# Editing an antibody Fv against 8-oxo-dGTP diphosphatase

The target is 8-oxo-dGTP diphosphatase from Planctomycetota.

Target sequence: MKTHSPQVIGIAVLESGGRFLVGCRGSDGPLAGYDEFPGGKCRADESPAACAVRECGEETGLAVEAVELLLRREFAYAHATVDLHFWRCRPVDTTGDAAPENGFRWVTADELATLHFPEANAPLLELLRSL

Starting Fv, numbered sequentially along each chain: VH: QVQLVQSGAEVKKPGSSVKVSCKASGGSLSDFDISWVRQAPGQGLEYLGWIDAKFPSKKYNEKFKGRVTITADKSTSTAYMELSSLRSEDTAVYYCARLGISRYKKENTDYWGQGTMVTVSS VL: DVVMTQSPLSLPVTLGQPASISCRSSQSLLDYHEDNELYWFQQRPGQSPRRLIYKGSNRDSGVPDRFSGSGSGTDFTLKISRVEAEDVGVYYCMQNDDDDGTFGQGTKLEIK

The two are predicted to dock like this:
Amino acid sequence: MKTHSPQVIGIAVLESGGRFLVGCRGSDGPLAGYDEFPGGKCRADESPAACAVRECGEETGLAVEAVELLLRREFAYAHATVDLHFWRCRPVDTTGDAAPENGFRWVTADELATLHFPEANAPLLELLRSL
Amino acid sequence: QVQLVQSGAEVKKPGSSVKVSCKASGGSLSDFDISWVRQAPGQGLEYLGWIDAKFPSKKYNEKFKGRVTITADKSTSTAYMELSSLRSEDTAVYYCARLGISRYKKENTDYWGQGTMVTVSS
Amino acid sequence: DVVMTQSPLSLPVTLGQPASISCRSSQSLLDYHEDNELYWFQQRPGQSPRRLIYKGSNRDSGVPDRFSGSGSGTDFTLKISRVEAEDVGVYYCMQNDDDDGTFGQGTKLEIK
Repeated sequence: MKTHSPQVIGIAVLESGGRFLVGCRGSDGPLAGYDEFPGGKCRADESPAACAVRECGEETGLAVEAVELLLRREFAYAHATVDLHFWRCRPVDTTGDAAPENGFRWVTADELATLHFPEANAPLLELLRSL
Repeated sequence: QVQLVQSGAEVKKPGSSVKVSCKASGGSLSDFDISWVRQAPGQGLEYLGWIDAKFPSKKYNEKFKGRVTITADKSTSTAYMELSSLRSEDTAVYYCARLGISRYKKENTDYWGQGTMVTVSS
Repeated sequence: DVVMTQSPLSLPVTLGQPASISCRSSQSLLDYHEDNELYWFQQRPGQSPRRLIYKGSNRDSGVPDRFSGSGSGTDFTLKISRVEAEDVGVYYCMQNDDDDGTFGQGTKLEIK
């Protein structure tokens, strides 16, 4: 029997100076061109906060620390249910000199509203607008 | 440019252990996801396990649970695979490989060691 | 346990003609990003393996465009549009769920 348990996903909402770090999928898959926060599947021995920090470092090259859980949401895709943990993160090095890798970019809160995020992110985006 | 260089061929007796090394050059352990794969003579590829030295985590193929140990030394940029209680069926070429992928890159590449022949014979 | 089944296991091909290799997974390989966790490798005689395709359809750096991957979920295909002499070797599909990979049996491609 393969698992019916949700996959646990750690997502880094990296915030600095009123701006948020977002990336754009570069592959040819179905979500090509969508905007996303850094994140991915938790390992078996890994908390969602640690996962968010690790994935952010791996994908963007920026060292971050997790500050608070902003939102937790289960979401059902056609093939799997996921347990999404959106963690507010901030850079470890506050000098502001480090450039993100892999086409990640800093955007304002107003710019977030114009981006094309996956449906699962909608409650997070609404939350970020109210802050 | 990353290069994976493995230790040399070994001849072992049944019941003993072998430890194969895989040294990365041209990169750091922060880039070091290492998979281990073997291939018996005339046979297909078989996955053994995986290690991430930076966010320390490892996972083994359940078939080899209890006999395989995978480790890494960040100071020397070297990963190790040790297989214990050797049998003749463990005669194979053992490869290390870096197979990591970023979904945010348009282009990805893999890196493989040259392979290490381990012969188990009485 | 995921079972990966390749077809055919032996594939003799006339030089310059197309070749097609099938890989079937016992479970869907589609992840929550809607990427397929399916990979194709080539092993030329006497050499280490080399990845050709990642995530079902993406060519690795430096892989000629005559190689293409397609399929989704459980059924996947590797195609070579025009087989060249250097394409002789064994081709493997692999799934990789949580870094717990499984290879197919391999398909030996030979020139007739």

All structures and binding effects described here are computed, not measured.

## VH W50P

In CDR-H2, VH Trp50 rests against target Arg43. With W50P under evaluation, the variant is predicted to bind more loosely than the starting design, which remains the running best. Proline cannot be placed reliably, so the cause is uncertain, but it has no aromatic face to offer arginine and may distort the backbone.

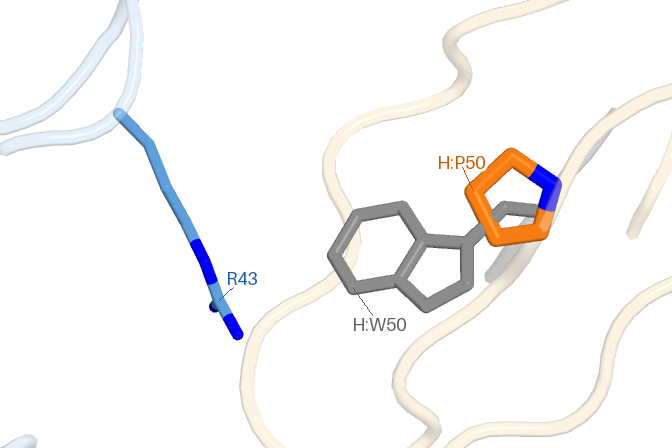
VH W50P overlaid on the earlier pose near target Arg43, with the old side chain gray, the new one orange and the target blue. Dashes in these pictures mark polar contacts in a single prediction; only those that persist from model to model count as bonds in the text.

## VL Y32M

Y32M replaces VL Tyr32, a CDR-L1 residue lying against target Ile9, Tyr77 and Val82. The model estimates that it greatly diminishes binding, and the edit is dropped. No dependable pose emerges, though a flexible methionine plausibly fits this hydrophobic patch less well than a rigid ring.

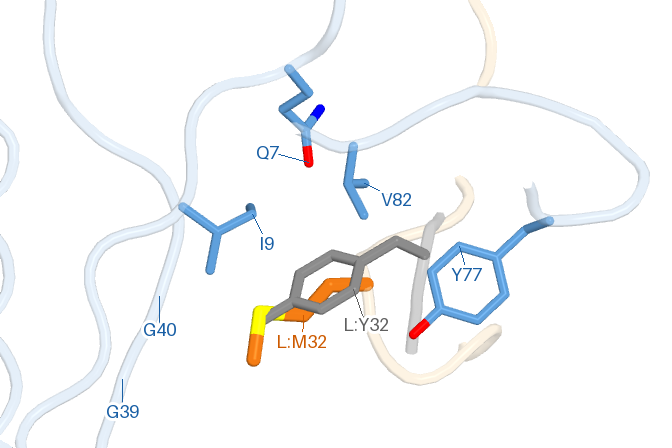
VL Y32M with target Ile9, Tyr77 and Val82.

## VH F55Y

VH Phe55 in CDR-H2 contacts target Arg54 and Glu58, and its backbone hydrogen-bonds to target Arg43. The F55Y edit boosts predicted affinity and is carried forward. Tyrosine keeps the packing, while VL Tyr32 gains contacts with target His79 and Leu84 and VL His33 leaves target Arg25. The hydroxyl may suit the charged surroundings, but it forms no evident bond that explains the gain.

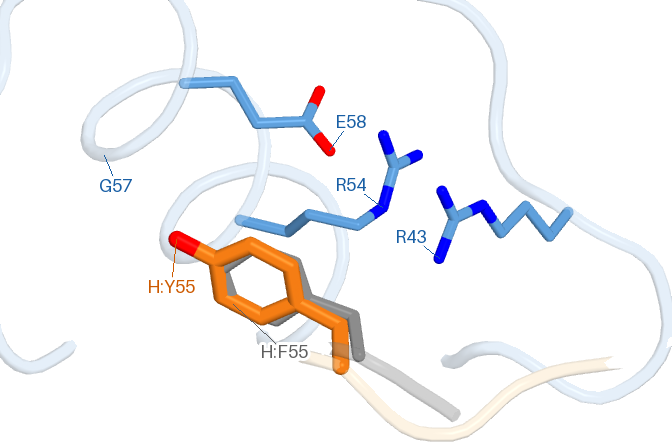
VH F55Y with target Arg43, Arg54 and Glu58.

## VL E34G

VL Glu34 in CDR-L1 touches target Gly29, Pro30, Leu31 and His79, and hydrogen-bonds to the Leu31 backbone. E34G yields a variant predicted to bind about as tightly as the running best, which stands. Glycine only grazes these loops, suggesting that glutamate's contacts do little more than repay the cost of shielding its charge from water.

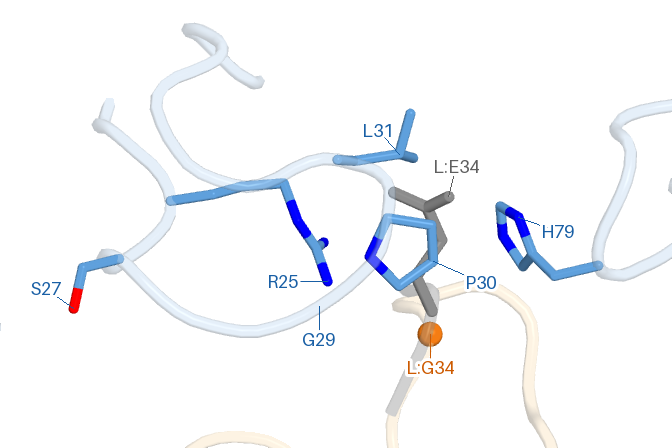
VL E34G with target Gly29, Pro30, Leu31 and His79.

## VH R103N

VH Arg103 in CDR-H3 forms salt bridges with target Glu36 and Glu59 but lies near target Arg25. By the model's estimate, R103N leaves binding about the same, and arginine stays. Asparagine merely brushes target Arg25 and Gly26. Removing the charge probably gives up attraction and repulsion together.

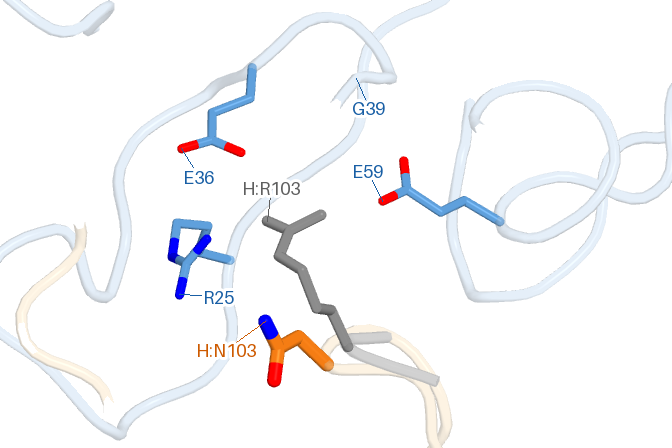
VH R103N with target Arg25, Glu36 and Glu59.

## VH Y104N

VH Tyr104 in CDR-H3 sits against target Glu36, Glu59, Asn102 and Phe104, hydrogen-bonding to Glu36. The Y104N edit largely spares predicted affinity but is not adopted. Asparagine retains only the contact with target Asn102, so the contacts do not explain this tolerance.

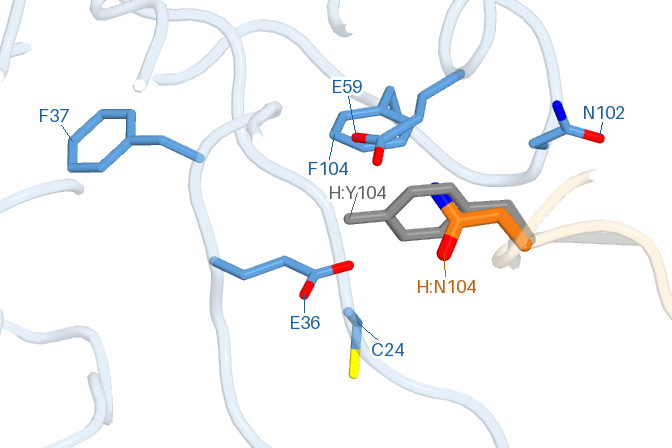
VH Y104N with target Glu36, Glu59, Asn102 and Phe104.

## VL D98G

D98G alters VL Asp98 in CDR-L3, a salt-bridge partner of target Lys41. The resulting Fv is expected to bind about as well as the running best, which is unchanged. The bridge disappears, but neighboring VL Asp99 gains contact with target Arg43 and a hydrogen bond to the target Ala44 backbone, which may compensate.

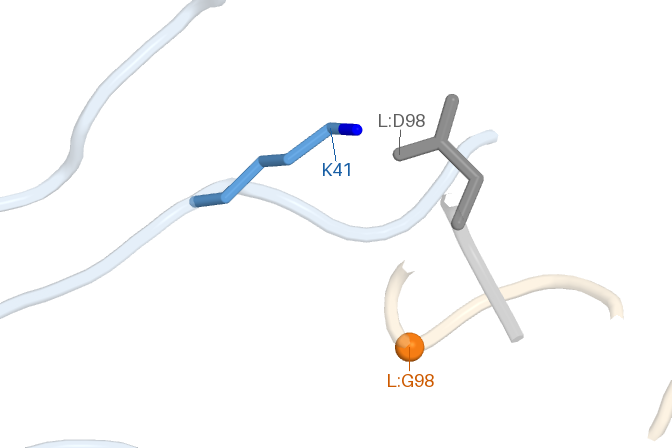
VL D98G with target Lys41.

## VL E34V

E34V puts a branched hydrophobic residue in place of VL Glu34, which meets target Gly29, Pro30, Leu31 and His79. The model estimates diminished binding, so glutamate remains. Valine touches only target Pro30 and Leu31, and VL Tyr32 loses its backbone hydrogen bond to target His79. Since glycine is tolerated, lost side-chain contacts seem an insufficient explanation; valine's branching may instead constrain the loop unfavorably.

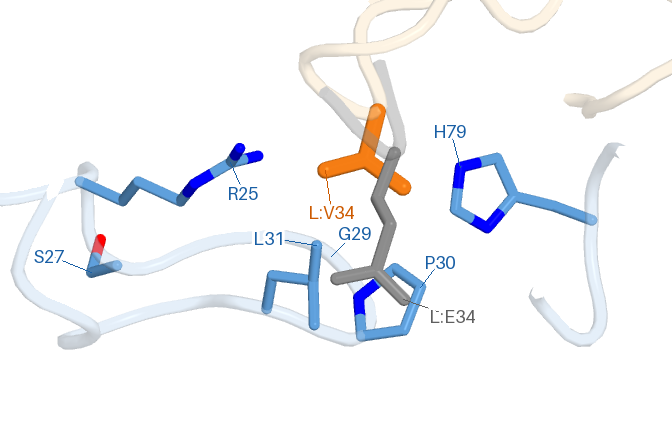
VL E34V with target Pro30, Leu31 and His79.

## VH S102N

VH Ser102 in CDR-H3 makes only glancing contact with target Asn102. The S102N edit raises predicted affinity and joins VH F55Y in the running best. The new asparagine hydrogen-bonds to the backbone of target Glu58. Its amide likely reaches a site at the end of the helix that serine is too short to engage.

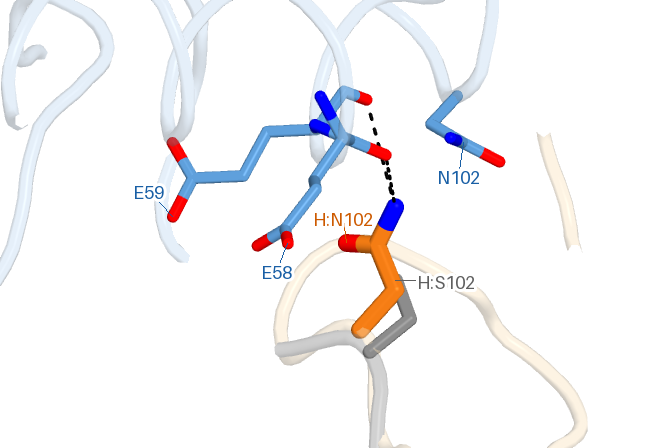
VH S102N with target Glu58, Glu59 and Asn102.

## VH Y104D

Y104D introduces a negative charge where VH Tyr104 meets target Glu36, Glu59, Asn102 and Phe104. This variant is modelled as a looser binder than the running best and is set aside. Aspartate makes only a hydrogen bond from its backbone to target Asn102, and VH Asn102 loses its bond to target Glu58. Because the similarly sized asparagine is tolerated, repulsion from the target glutamates is a likelier cause than loss of the ring.

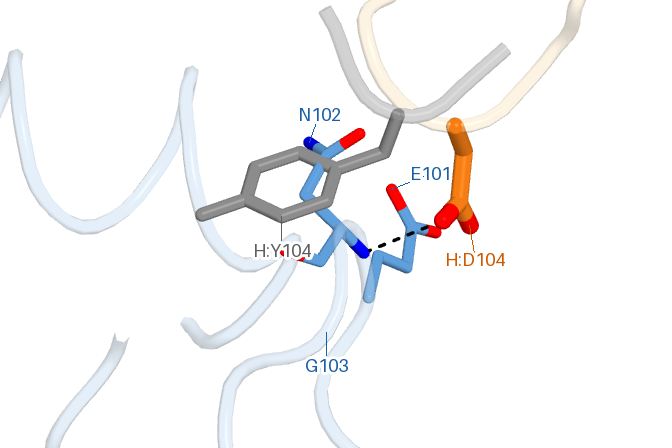
VH Y104D, with the earlier binder overlaid on the new pose, beside target Glu101, Asn102 and Gly103.

## VL Y32L

In the running best, VL Tyr32 packs against target Ile9 and Val82, while its backbone hydrogen-bonds to target Gln7 and His79. The model indicates that Y32L weakens binding, so tyrosine is kept. Leucine touches target Ile9 and Gly40 but loses Val82 and the hydrogen bonds. Hydrophobicity alone appears insufficient here.

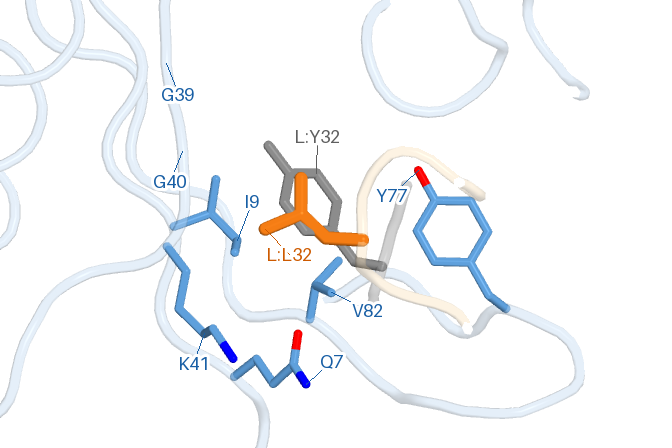
VL Y32L with target Gln7, Ile9, Gly40 and Val82.

## VL E34Y

VL Glu34 now contacts target Pro30 and His79, hydrogen-bonding to the latter. The E34Y edit improves predicted affinity and enters the running best. Tyrosine lies against target Pro30, Leu31 and His79, and adjacent VL His33 gains a hydrogen bond to target Glu36. A broad, neutral ring probably covers these side chains without the cost of burying a charge.

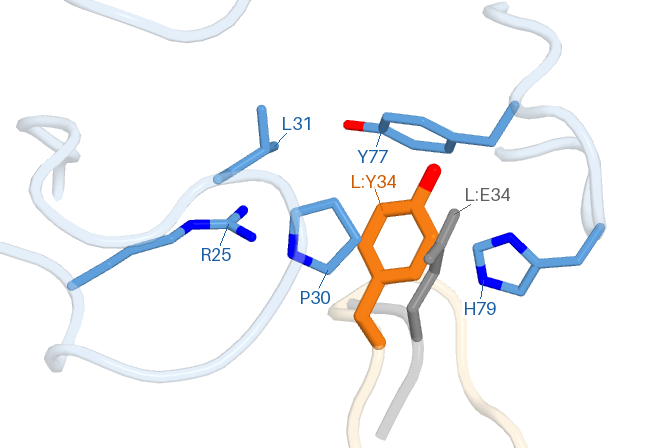
VL E34Y with target Pro30, Leu31 and His79.

## VL Y34G

Y34G removes the VL Tyr34 side chain from target Pro30, Leu31 and His79. The result is predicted to bind far more loosely than the running best, which keeps tyrosine. Glycine scarcely reaches the target, and VH Asn102, VH Arg103 and VL Asp31 each lose hydrogen bonding. Glycine replaces glutamate at little cost but cannot replace tyrosine, which suggests that the ring supplies packing of real value.

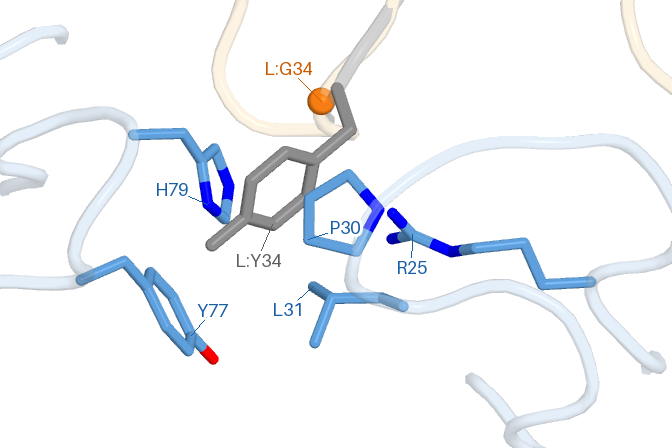
VL Y34G with target Pro30, Leu31 and His79.

## VH N102K

VH Asn102 hydrogen-bonds to the backbones of target Glu58 and Glu59. The model estimates that N102K reduces binding, and the edit is discarded. Lysine only skims target Glu58, without those bonds. Despite the acidic neighbors, this position seems to reward hydrogen-bond geometry more than opposite charge.

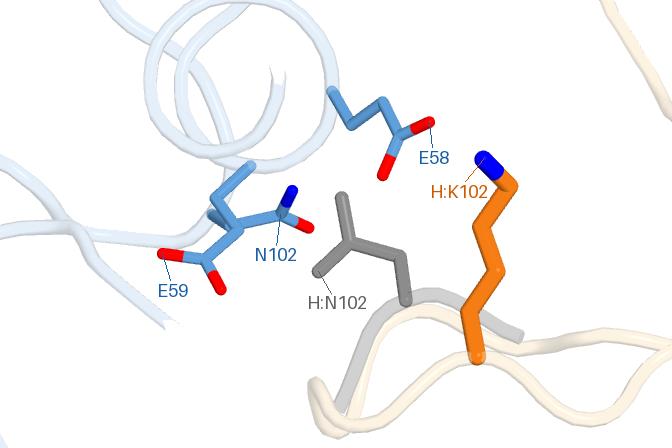
VH N102K with target Glu58, Glu59 and Asn102.

## VL Y32H

Y32H places a smaller, more polar ring where VL Tyr32 meets target Ile9 and Val82. The edit compromises predicted affinity and is not kept. Histidine retains those contacts, touches target Tyr77 and hydrogen-bonds to target Gln7, although VL His33 loses its bond to target Glu36. The contacts alone do not explain the decline; histidine may be too polar for this patch.

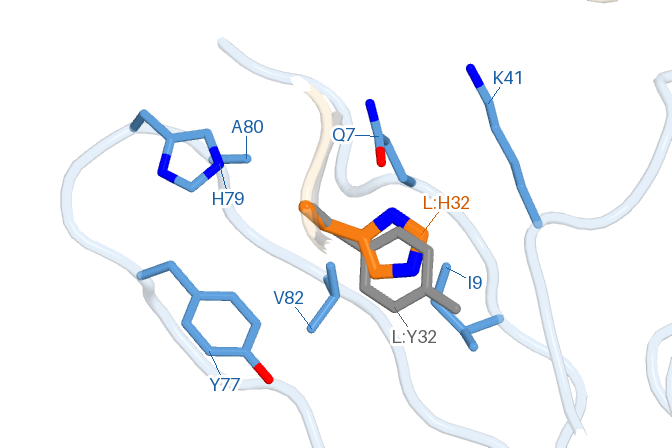
VL Y32H with target Gln7, Ile9, Tyr77 and Val82.

## VH S57F

S57F enlarges VH Ser57, a CDR-H2 residue touching target Arg43. The variant is computed to bind about as tightly as the running best, so serine stays. Phenylalanine contacts target Arg43 and Ala44, but the added packing apparently contributes little.

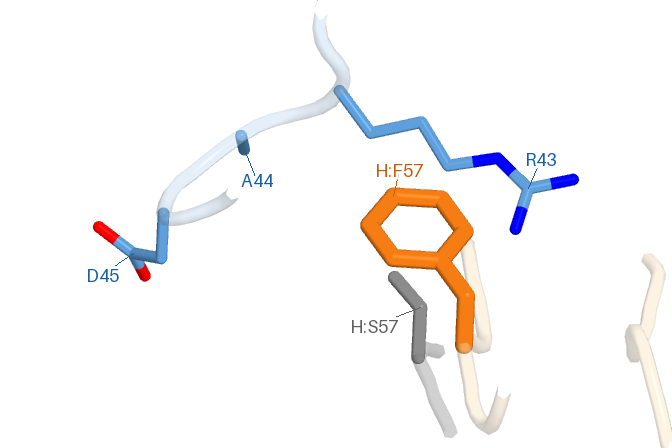
VH S57F with target Arg43, Ala44 and Asp45.

## VH F55Y, VH S102N and VL E34Y together

The best design overall carries these edits. It is predicted to bind far better than the start, and its interface is modelled with confidence.

Final sequence: VH: QVQLVQSGAEVKKPGSSVKVSCKASGGSLSDFDISWVRQAPGQGLEYLGWIDAKYPSKKYNEKFKGRVTITADKSTSTAYMELSSLRSEDTAVYYCARLGINRYKKENTDYWGQGTMVTVSS VL: DVVMTQSPLSLPVTLGQPASISCRSSQSLLDYHYDNELYWFQQRPGQSPRRLIYKGSNRDSGVPDRFSGSGSGTDFTLKISRVEAEDVGVYYCMQNDDDDGTFGQGTKLEIK

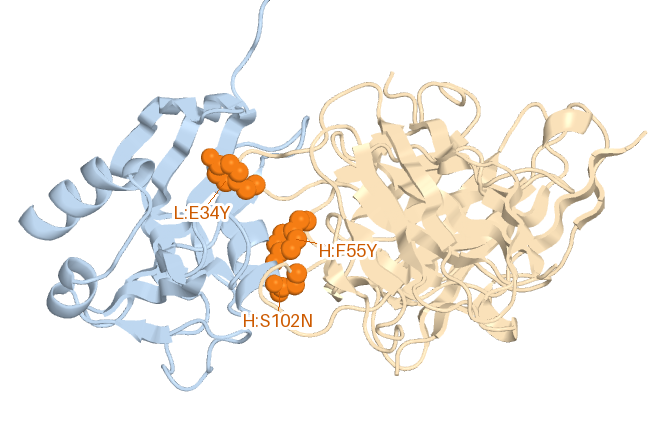
The final complex, with the target pale blue, the Fv pale orange and side chains that differ from the start as orange spheres.

## What this target wants from a binder

The predictions favor tyrosines in CDR-L1: VL Tyr32 against target Ile9 and Val82, and VL Tyr34 across target Pro30, Leu31 and His79. In VH, they favor tyrosine at 55 beside target Arg54, an amide at 102 for the backbone of target Glu58 and Glu59, and retention of Trp50 against target Arg43.

VH 57, VH 103 and VL 98 tolerate the replacements tried, and VH 104 accepts neutral asparagine, so a residue rich in contacts is not always essential. The predictions disfavor proline at VH 50, lysine at VH 102, aspartate at VH 104, methionine, leucine or histidine at VL 32, and giving up the aromatic ring at VL 34.